# Reading an antibody interface with PaREP6

Target, PaREP6 from Thermoprotei: MGSKFEKIAKIAEEARQVRRSTANWEFIKSLPPKLRIALEYYIETGNFREAARMAGMSVDEFLYFAKDKANIYDMS

Starting antibody Fv, with its heavy and light chains each numbered sequentially: VH: QVQLVQSGAEVKKPGSSVKVSCKASGYTVTKDRISWVRQAPGQGLEWIGGIFINIGVPNYNAKFQGRVTITVDKSTTTAYMELSSLRSEDTAVYFCARNGIYGNKRGLSVWGQGTTVTVSS VL: DIQMTQSPSSLSASVGDRVTITCKASQSIYSRLAWYQQKPGKAPKFLIYAADTRASGVPDRFSGSGSGTDFTLTISSLQPEDFATYFCQQTKSLRLTFGQGTKLEIK

Computed backbone of the complex, before any changes:
Amino acid sequence: MGSKFEKIAKIAEEARQVRRSTANWEFIKSLPPKLRIALEYYIETGNFREAARMAGMSVDEFLYFAKDKANIYDMS
Amino acid sequence: QVQLVQSGAEVKKPGSSVKVSCKASGYTVTKDRISWVRQAPGQGLEWIGGIFINIGVPNYNAKFQGRVTITVDKSTTTAYMELSSLRSEDTAVYFCARNGIYGNKRGLSVWGQGTTVTVSS
Amino acid sequence: DIQMTQSPSSLSASVGDRVTITCKASQSIYSRLAWYQQKPGKAPKFLIYAADTRASGVPDRFSGSGSGTDFTLTISSLQPEDFATYFCQQTKSLRLTFGQGTKLEIK
Repeated sequence: MGSKFEKIAKIAEEARQVRRSTANWEFIKSLPPKLRIALEYYIETGNFREAARMAGMSVDEFLYFAKDKANIYDMS
Repeated sequence: QVQLVQSGAEVKKPGSSVKVSCKASGYTVTKDRISWVRQAPGQGLEWIGGIFINIGVPNYNAKFQGRVTITVDKSTTTAYMELSSLRSEDTAVYFCARNGIYGNKRGLSVWGQGTTVTVSS
Repeated sequence: DIQMTQSPSSLSASVGDRVTITCKASQSIYSRLAWYQQKPGKAPKFLIYAADTRASGVPDRFSGSGSGTDFTLTISSLQPEDFATYFCQQTKSLRLTFGQGTKLEIK
């Protein structure tokens, strides 16, 4: 029970570390605030559904934009 | 130029473990991954897993989860792949490769020479 | 996982021939495709990336094309050193997957 919860938290933290490390921060910081804030939120939380809404995109559009343009990998 | 130099060939018995090293020369700063790929005799290429050098976070193909451990020594830019509970079907050439994941130039741009691992009784 | 299917599995050709190898992805990978050349006893060599861009030192006779799910590698005039096995590989996902390979043999 605690072991399973700890494993899930570790996976989430590692995924966040990968998003932070791989991200093209120069590109992200050059974006309009709406898009920049959405990508930063995604990097920190992994919540791509909310980040897509914040960016005014569909989930598919947002994930393509995040991965292909901002270089943010989702570990999947 | 960047080179990946792997440790030498190994002959192992079933049930044992093997640890292969991959040293990057000229590797000082990278956001890339080092990936491990194997090729059984007469077969195609199979991704085992990789590691993000800067943060030391590994990731694995589910097929190998529980049997493989990938680590990196950042000070020497040397990656290691350890495969445990070896079976005869683990007989293969094991490659490390620089895995570009940034920008447009994505792929396995530089390969080690390969390490032959033979598992036999 | 994204499955990559190459065709043909093997091919016999003569020096000077035009050769085409195809690769299909099980879902759109945009232009996130790499090609590798592998000679017997050697590590694979990075040949094409981004579906159509030659890696450094790759001769002009090698070209890649395609996007989405359907991709091709073309060798416009086959040379003796081109007899090898060719692999495609999707670069969209961190979970790498390869085509099964195409062995190009001398006729």

Every structure and every verdict on binding here comes from computation rather than measurement.

## The heavy-chain loops

Q: What does heavy p.Ile101Phe do to the strength of the complex?

A: Nothing notable is predicted, so the starting design remains our reference, the best design so far. In CDR-H3, Ile101 rests against target Thr22 and Tyr73, and its backbone hydrogen-bonds to Asn71 and Tyr73. Phenylalanine keeps only the Tyr73 packing, and heavy Ile55 loses target Ser21. The contacts do not explain why these losses are tolerated.

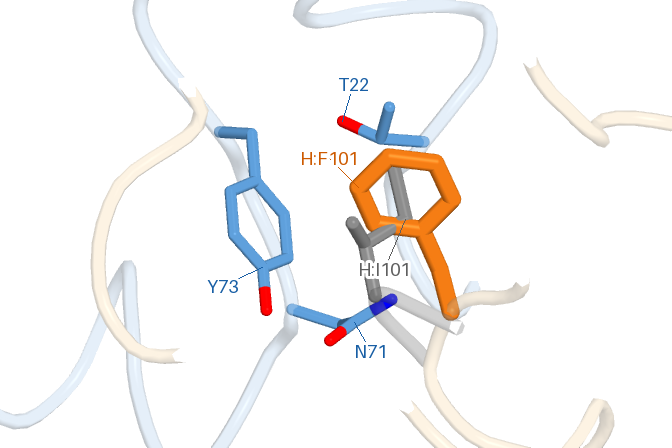
Heavy p.Ile101Phe, with the old side chain in gray, the new one in orange, and target Thr22, Asn71 and Tyr73 in blue. The close-ups each come from a single predicted structure, whose polar contacts are dashed; the discussion ignores those that don't recur across predictions.

Q: Is heavy p.Asn59Tyr likely to make the binder stickier?

A: No, it is predicted to be less sticky. Asn59, in CDR-H2, only grazes target Met75, and with tyrosine the complex cannot be modelled reliably. There may be too little room for a ring.

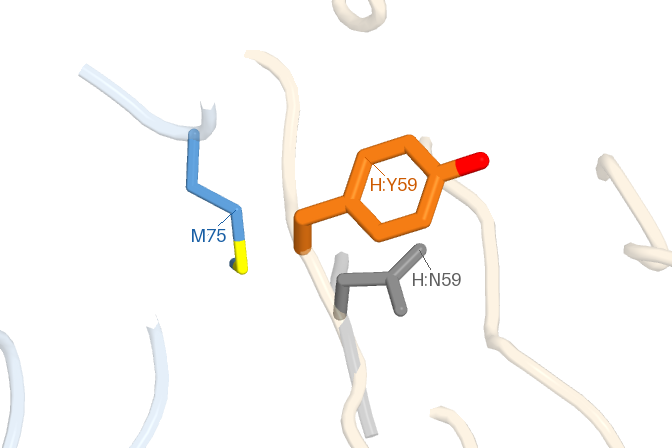
Heavy p.Asn59Tyr beside target Met75.

Q: Consider heavy p.Ile55Tyr. Is it worth making?

A: Probably not; binding is predicted to fall sharply. Ile55, in CDR-H2, lies against Gln17, Val18 and Ser21 on a target helix. The variant yields no dependable structure, so we can only infer that this surface prefers a compact hydrocarbon to a large, polar-tipped ring.

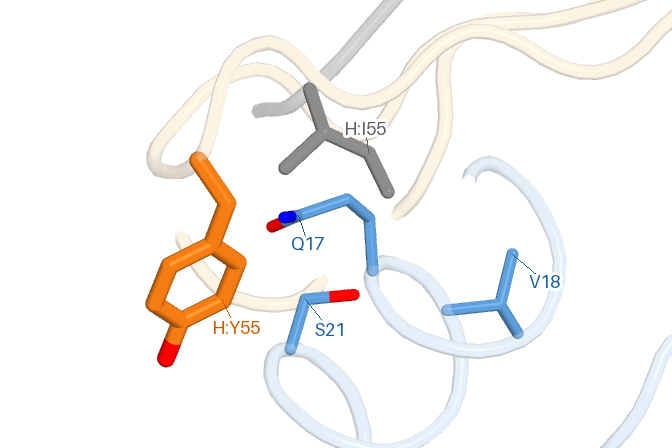
Heavy p.Ile55Tyr with target Gln17, Val18 and Ser21.

## CDR-L3 and the target's tail

Q: Were the binder to carry light p.Arg95Asn, how would it fare?

A: It is expected to be on par with the reference. Arg95 leans on target Ser76, whereas asparagine finds no lasting partner. Heavy Ile101 also loses target Thr22. Neither contact appears essential.

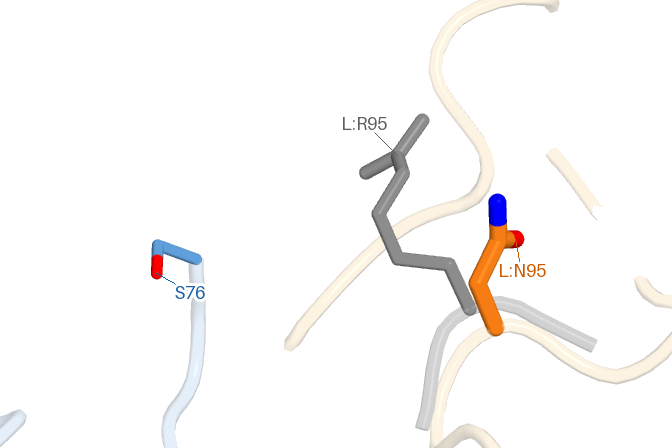
Light p.Arg95Asn near target Ser76.

Q: Is the light p.Ser93Met variant worth pursuing?

A: Not for binding, which is predicted to stay about level. Serine and methionine both merely brush target Ser76, so the longer side chain seems to find nothing to bury itself against. A hydrogen bond appears between heavy Asn54 and target Ser21, without evident benefit.

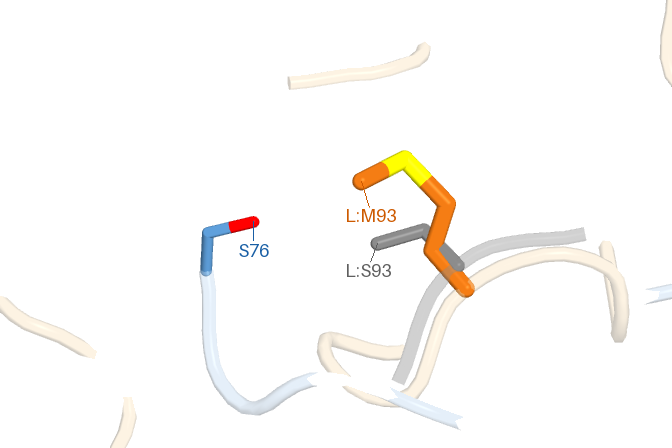
Light p.Ser93Met near target Ser76.

Q: What does light p.Ser93His do to the strength of the complex?

A: The prediction shows no notable change. Histidine gives up serine's faint touch on target Ser76, and heavy Asn54 again bonds to target Ser21. Tolerance of such different side chains suggests that light position 93 is peripheral. The starting design is still the reference.

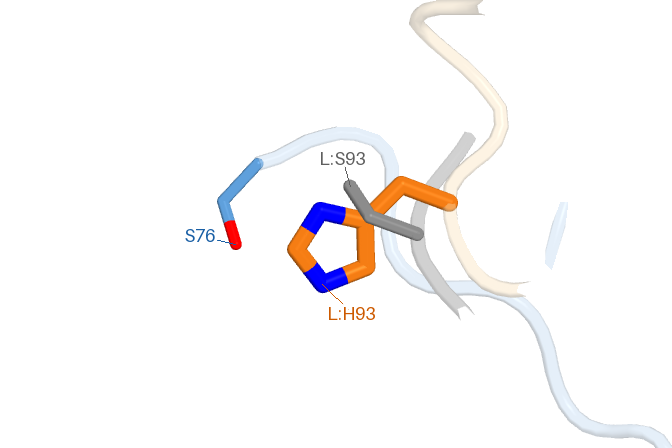
Light p.Ser93His near target Ser76.

## The target's helices

Q: Are heavy p.Ile55Asn and light p.Arg32Lys together likely to make the binder stickier?

A: No, weaker binding is expected. In the reference, Ile55 covers target Gln17, Val18 and Ser21, while Arg32 in CDR-L1 forms a salt bridge with target Asp68. The variant's placement is too uncertain to read. Asparagine sacrifices hydrophobic surface and lysine changes the reach of the positive charge, so either could be responsible.

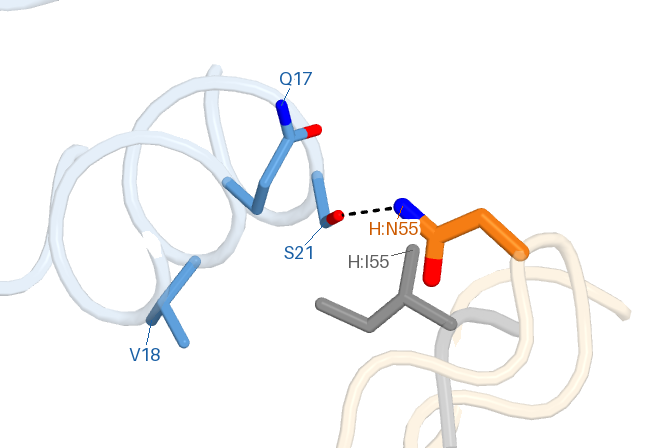
Heavy p.Ile55Asn with target Gln17, Val18 and Ser21.

Q: Consider heavy p.Val57Ile. Is it worth making?

A: Probably, yes. A gain in binding is predicted, and this variant becomes the reference. Valine in CDR-H2 meets target Glu14 and Val18; isoleucine meets Glu14 and Gln17, while heavy Ile101 loses target Thr22. The extra carbon may fit the helix more snugly, since even polar side chains offer hydrocarbon stems to pack against.

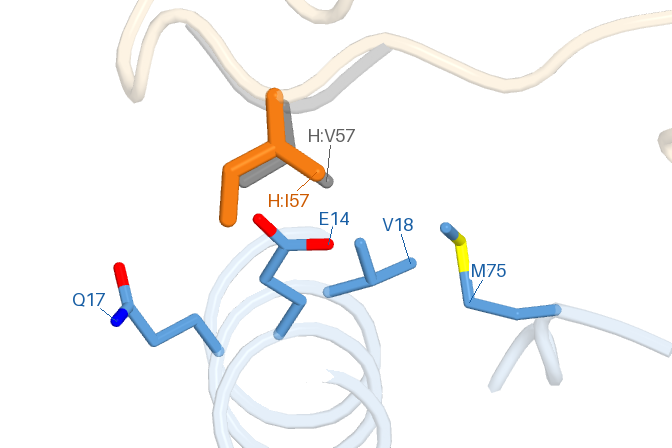
Heavy p.Val57Ile among target Glu14, Gln17, Val18 and Met75.

## Around the target's Tyr73 loop

Q: Were the binder to carry heavy p.Arg106Asn and light p.Lys92Tyr, how would it fare?

A: It is predicted to beat the reference, and both mutations carry forward. In CDR-H3, Arg106 hydrogen-bonds to target Asn71 and Tyr73, whereas asparagine only skims Tyr73. In CDR-L3, Lys92 hardly reaches target Tyr73, whereas tyrosine lies against target Lys67 and makes a backbone hydrogen bond to it.

Elsewhere, light Arg32 gains hydrogen bonds to target Tyr73 and the Lys67 backbone but loses its packing against Asp68. Heavy Ile101 regains target Thr22 and loses its backbone bond to Tyr73, and heavy Tyr102 stops packing against target Asn24. An aromatic ring along a lysine stem is a plausible source of the gain, but neither mutation is tested alone.

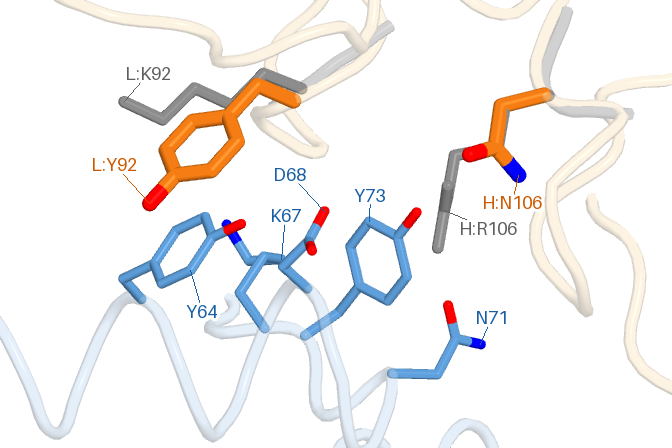
Heavy p.Arg106Asn and light p.Lys92Tyr with target Lys67, Asp68, Asn71 and Tyr73.

Q: Is a variant with heavy p.Asn106Ile and light p.Leu94Met worth pursuing?

A: No, its computed binding is worse. Isoleucine, like asparagine, just skims target Tyr73. Leu94 in CDR-L3 sits against target Tyr73 and Met75, but methionine holds only Tyr73, and heavy Ile101 loses target Thr22. Leucine's branched shape may matter, though the two mutations' effects cannot be separated.

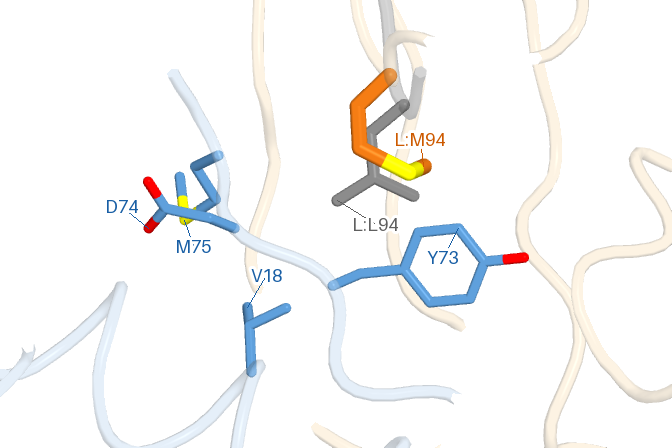
Light p.Leu94Met with target Val18, Tyr73, Asp74 and Met75.

Q: What do heavy p.Asn59Tyr and heavy p.Asn106Leu do to the strength of the complex?

A: They are predicted to weaken it. In this reference Asn59 rests on target Met75, which tyrosine only grazes. Leucine loses Asn106's slight contact with target Tyr73, and heavy Ile101 lets go of target Thr22, Asn71 and Tyr73. New contacts, from heavy Lys31 to the target's Ala23 backbone and heavy Ile57 to target Val18, apparently do not compensate. Tyr59 is a reasonable suspect, given its earlier result alone.

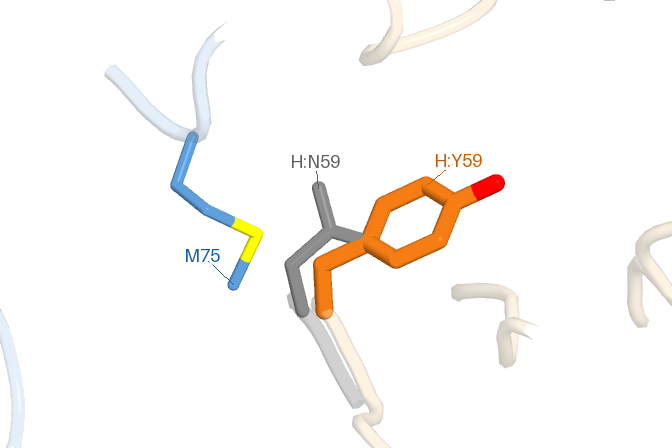
Heavy p.Asn59Tyr beside target Met75.

Q: Are heavy p.Ile57Tyr and light p.Leu94Trp likely to make the binder stickier?

A: No, it is predicted to be far less sticky. Ile57 contacts target Glu14, Gln17 and Met75 in the reference, and Leu94 contacts Tyr73 and the same Met75. No trustworthy arrangement emerges for the variant. Large rings may overcrowd the space around that methionine.

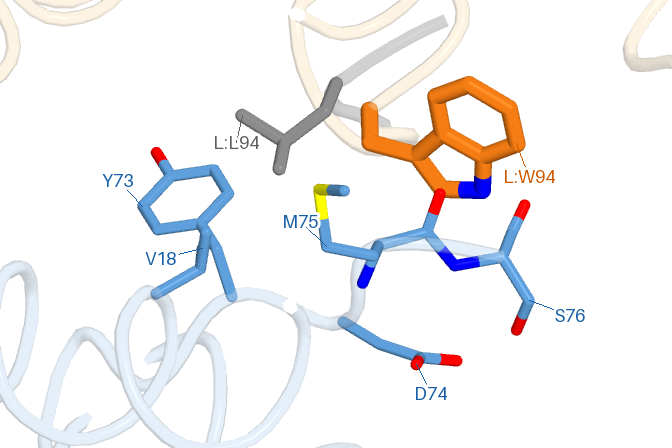
Light p.Leu94Trp, laid onto the reference's pose, with target Val18, Tyr73, Asp74, Met75 and Ser76.

Q: Consider heavy p.Asn106Lys. Is it worth making?

A: Probably, yes. Binding is predicted to improve, making this the new reference. Where asparagine only skims target Tyr73, lysine hydrogen-bonds to target Asn71, although heavy Ile101 loses target Thr22. A long hydrogen-bond donor seems suited to spanning this gap, which the original arginine also crosses.

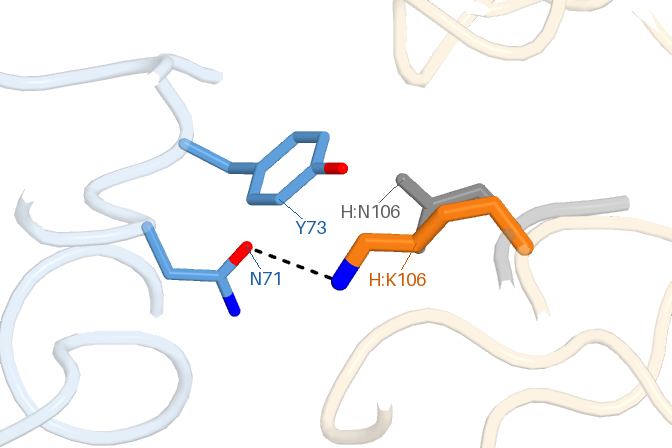
Heavy p.Asn106Lys with target Asn71 and Tyr73.

## Packing surfaces on both chains

Q: Were the binder to carry heavy p.Ile55Phe, how would it fare?

A: It is expected to do worse than the reference. Phenylalanine keeps target Val18 and Ser21 but loses Gln17. Heavy Asn54 also loses its hydrogen bond to target Ser21, and heavy Asn59 its contact with target Met75. Taken with the tyrosine result, this suggests that shape matters here as well as hydrophobicity.

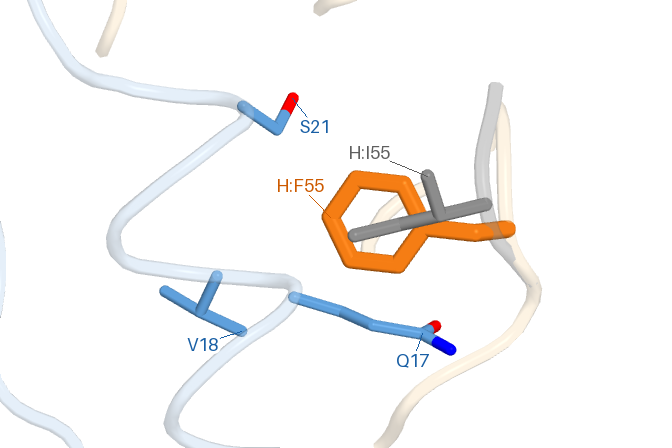
Heavy p.Ile55Phe with target Gln17, Val18 and Ser21.

Q: Is a variant with light p.Tyr92Pro and light p.Leu94Ile worth pursuing?

A: No, it is predicted to bind worse. Proline retains the backbone hydrogen bond to target Lys67 but not the packing, while isoleucine still meets target Tyr73 and Met75. Light Arg32 loses its bond to that tyrosine, and heavy Asn59 its hold on that methionine. Removing the ring may be costly, but the change at position 94 could contribute.

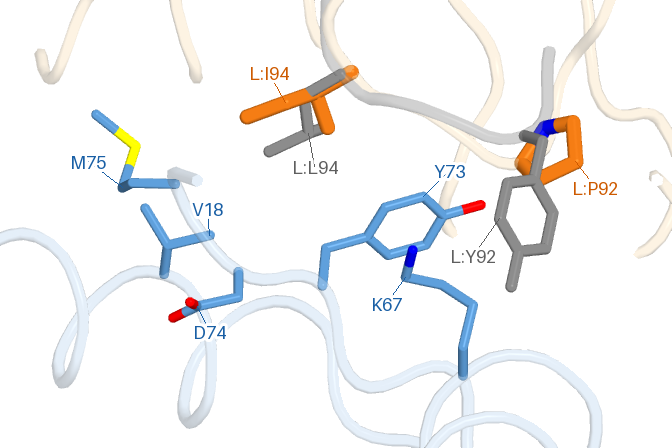
Light p.Tyr92Pro and light p.Leu94Ile with target Lys67, Tyr73 and Met75.

Q: What do light p.Arg32Lys and light p.Leu94Val do to the strength of the complex?

A: They weaken the modelled complex. Lysine preserves the salt bridge with target Asp68 but drops the hydrogen bond to Tyr73, perhaps because it lacks arginine's broad, forked head. Valine still touches target Tyr73 and Met75, though it may fill the space less well. Either mutation could account for the decline.

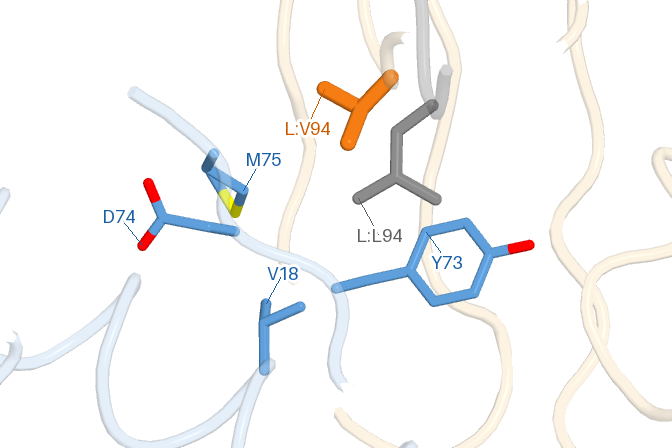
Light p.Leu94Val with target Val18, Tyr73, Asp74 and Met75.

Q: Are heavy p.Ile57Phe and heavy p.Tyr102Trp likely to make the binder stickier?

A: No, a large loss is predicted. Ile57 now spans target Glu14, Gln17, Val18 and Met75; phenylalanine keeps only Glu14. In CDR-H3, Tyr102 hydrogen-bonds to target Ser21 and lies against Ser21 and Thr22, whereas tryptophan shifts to Thr22, Ala23 and Asn24. Heavy Asn54 loses its bond to Ser21 too. Added bulk at either site may disturb the fit along the helix.

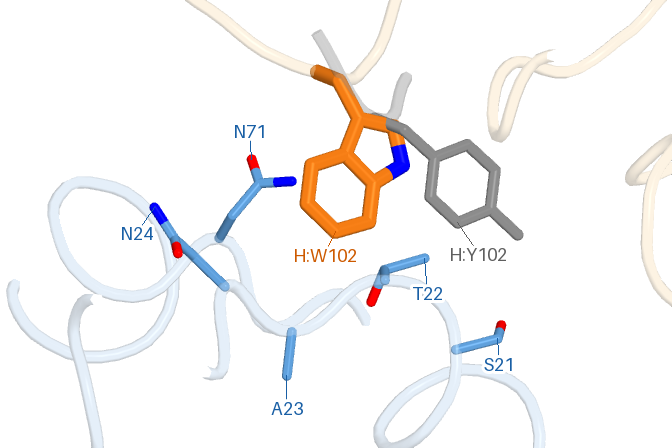
Heavy p.Tyr102Trp with target Ser21, Thr22, Ala23 and Asn24.

## The whole interface

The best design overall differs from the start by heavy p.Val57Ile, heavy p.Arg106Lys and light p.Lys92Tyr. It is predicted to bind far better, and its interface is modelled with confidence.

Its sequence: VH: QVQLVQSGAEVKKPGSSVKVSCKASGYTVTKDRISWVRQAPGQGLEWIGGIFINIGIPNYNAKFQGRVTITVDKSTTTAYMELSSLRSEDTAVYFCARNGIYGNKKGLSVWGQGTTVTVSS VL: DIQMTQSPSSLSASVGDRVTITCKASQSIYSRLAWYQQKPGKAPKFLIYAADTRASGVPDRFSGSGSGTDFTLTISSLQPEDFATYFCQQTYSLRLTFGQGTKLEIK

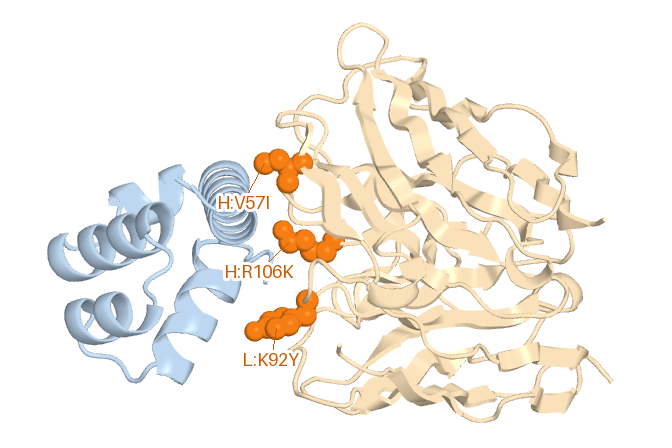
The final complex, with the target in pale blue, the binder in pale orange, and side chains that differ from the start as orange spheres.

What, then, does PaREP6 want from a binder? Along the target helix from Glu14 to Thr22, the predictions favor branched hydrocarbon side chains, specifically isoleucine at heavy 55 and 57. Beside them, heavy Phe52 covers target Val18 and Thr22, while heavy Asn54 and Tyr102 hydrogen-bond to target Ser21.

At the target's loop, they favor a long donor such as lysine at heavy 106, which joins the heavy Ile101 backbone in bonding to target Asn71. Leucine at light 94 suits target Tyr73 and Met75, with a small asparagine at heavy 59 alongside. On the neighboring helix, the best design sets light Tyr30 against target Tyr64 and light Tyr92 against target Lys67, while light Arg32 links target Asp68 and Tyr73. The preferences at light 32, 92 and 94 rest only on paired mutations.

The changes tried at light 93 and 95 make little predicted difference. Above all, the predictions argue against aromatic rings at heavy 55 and 59 and, on paired evidence, at heavy 57, where a close fit appears to count for more than size.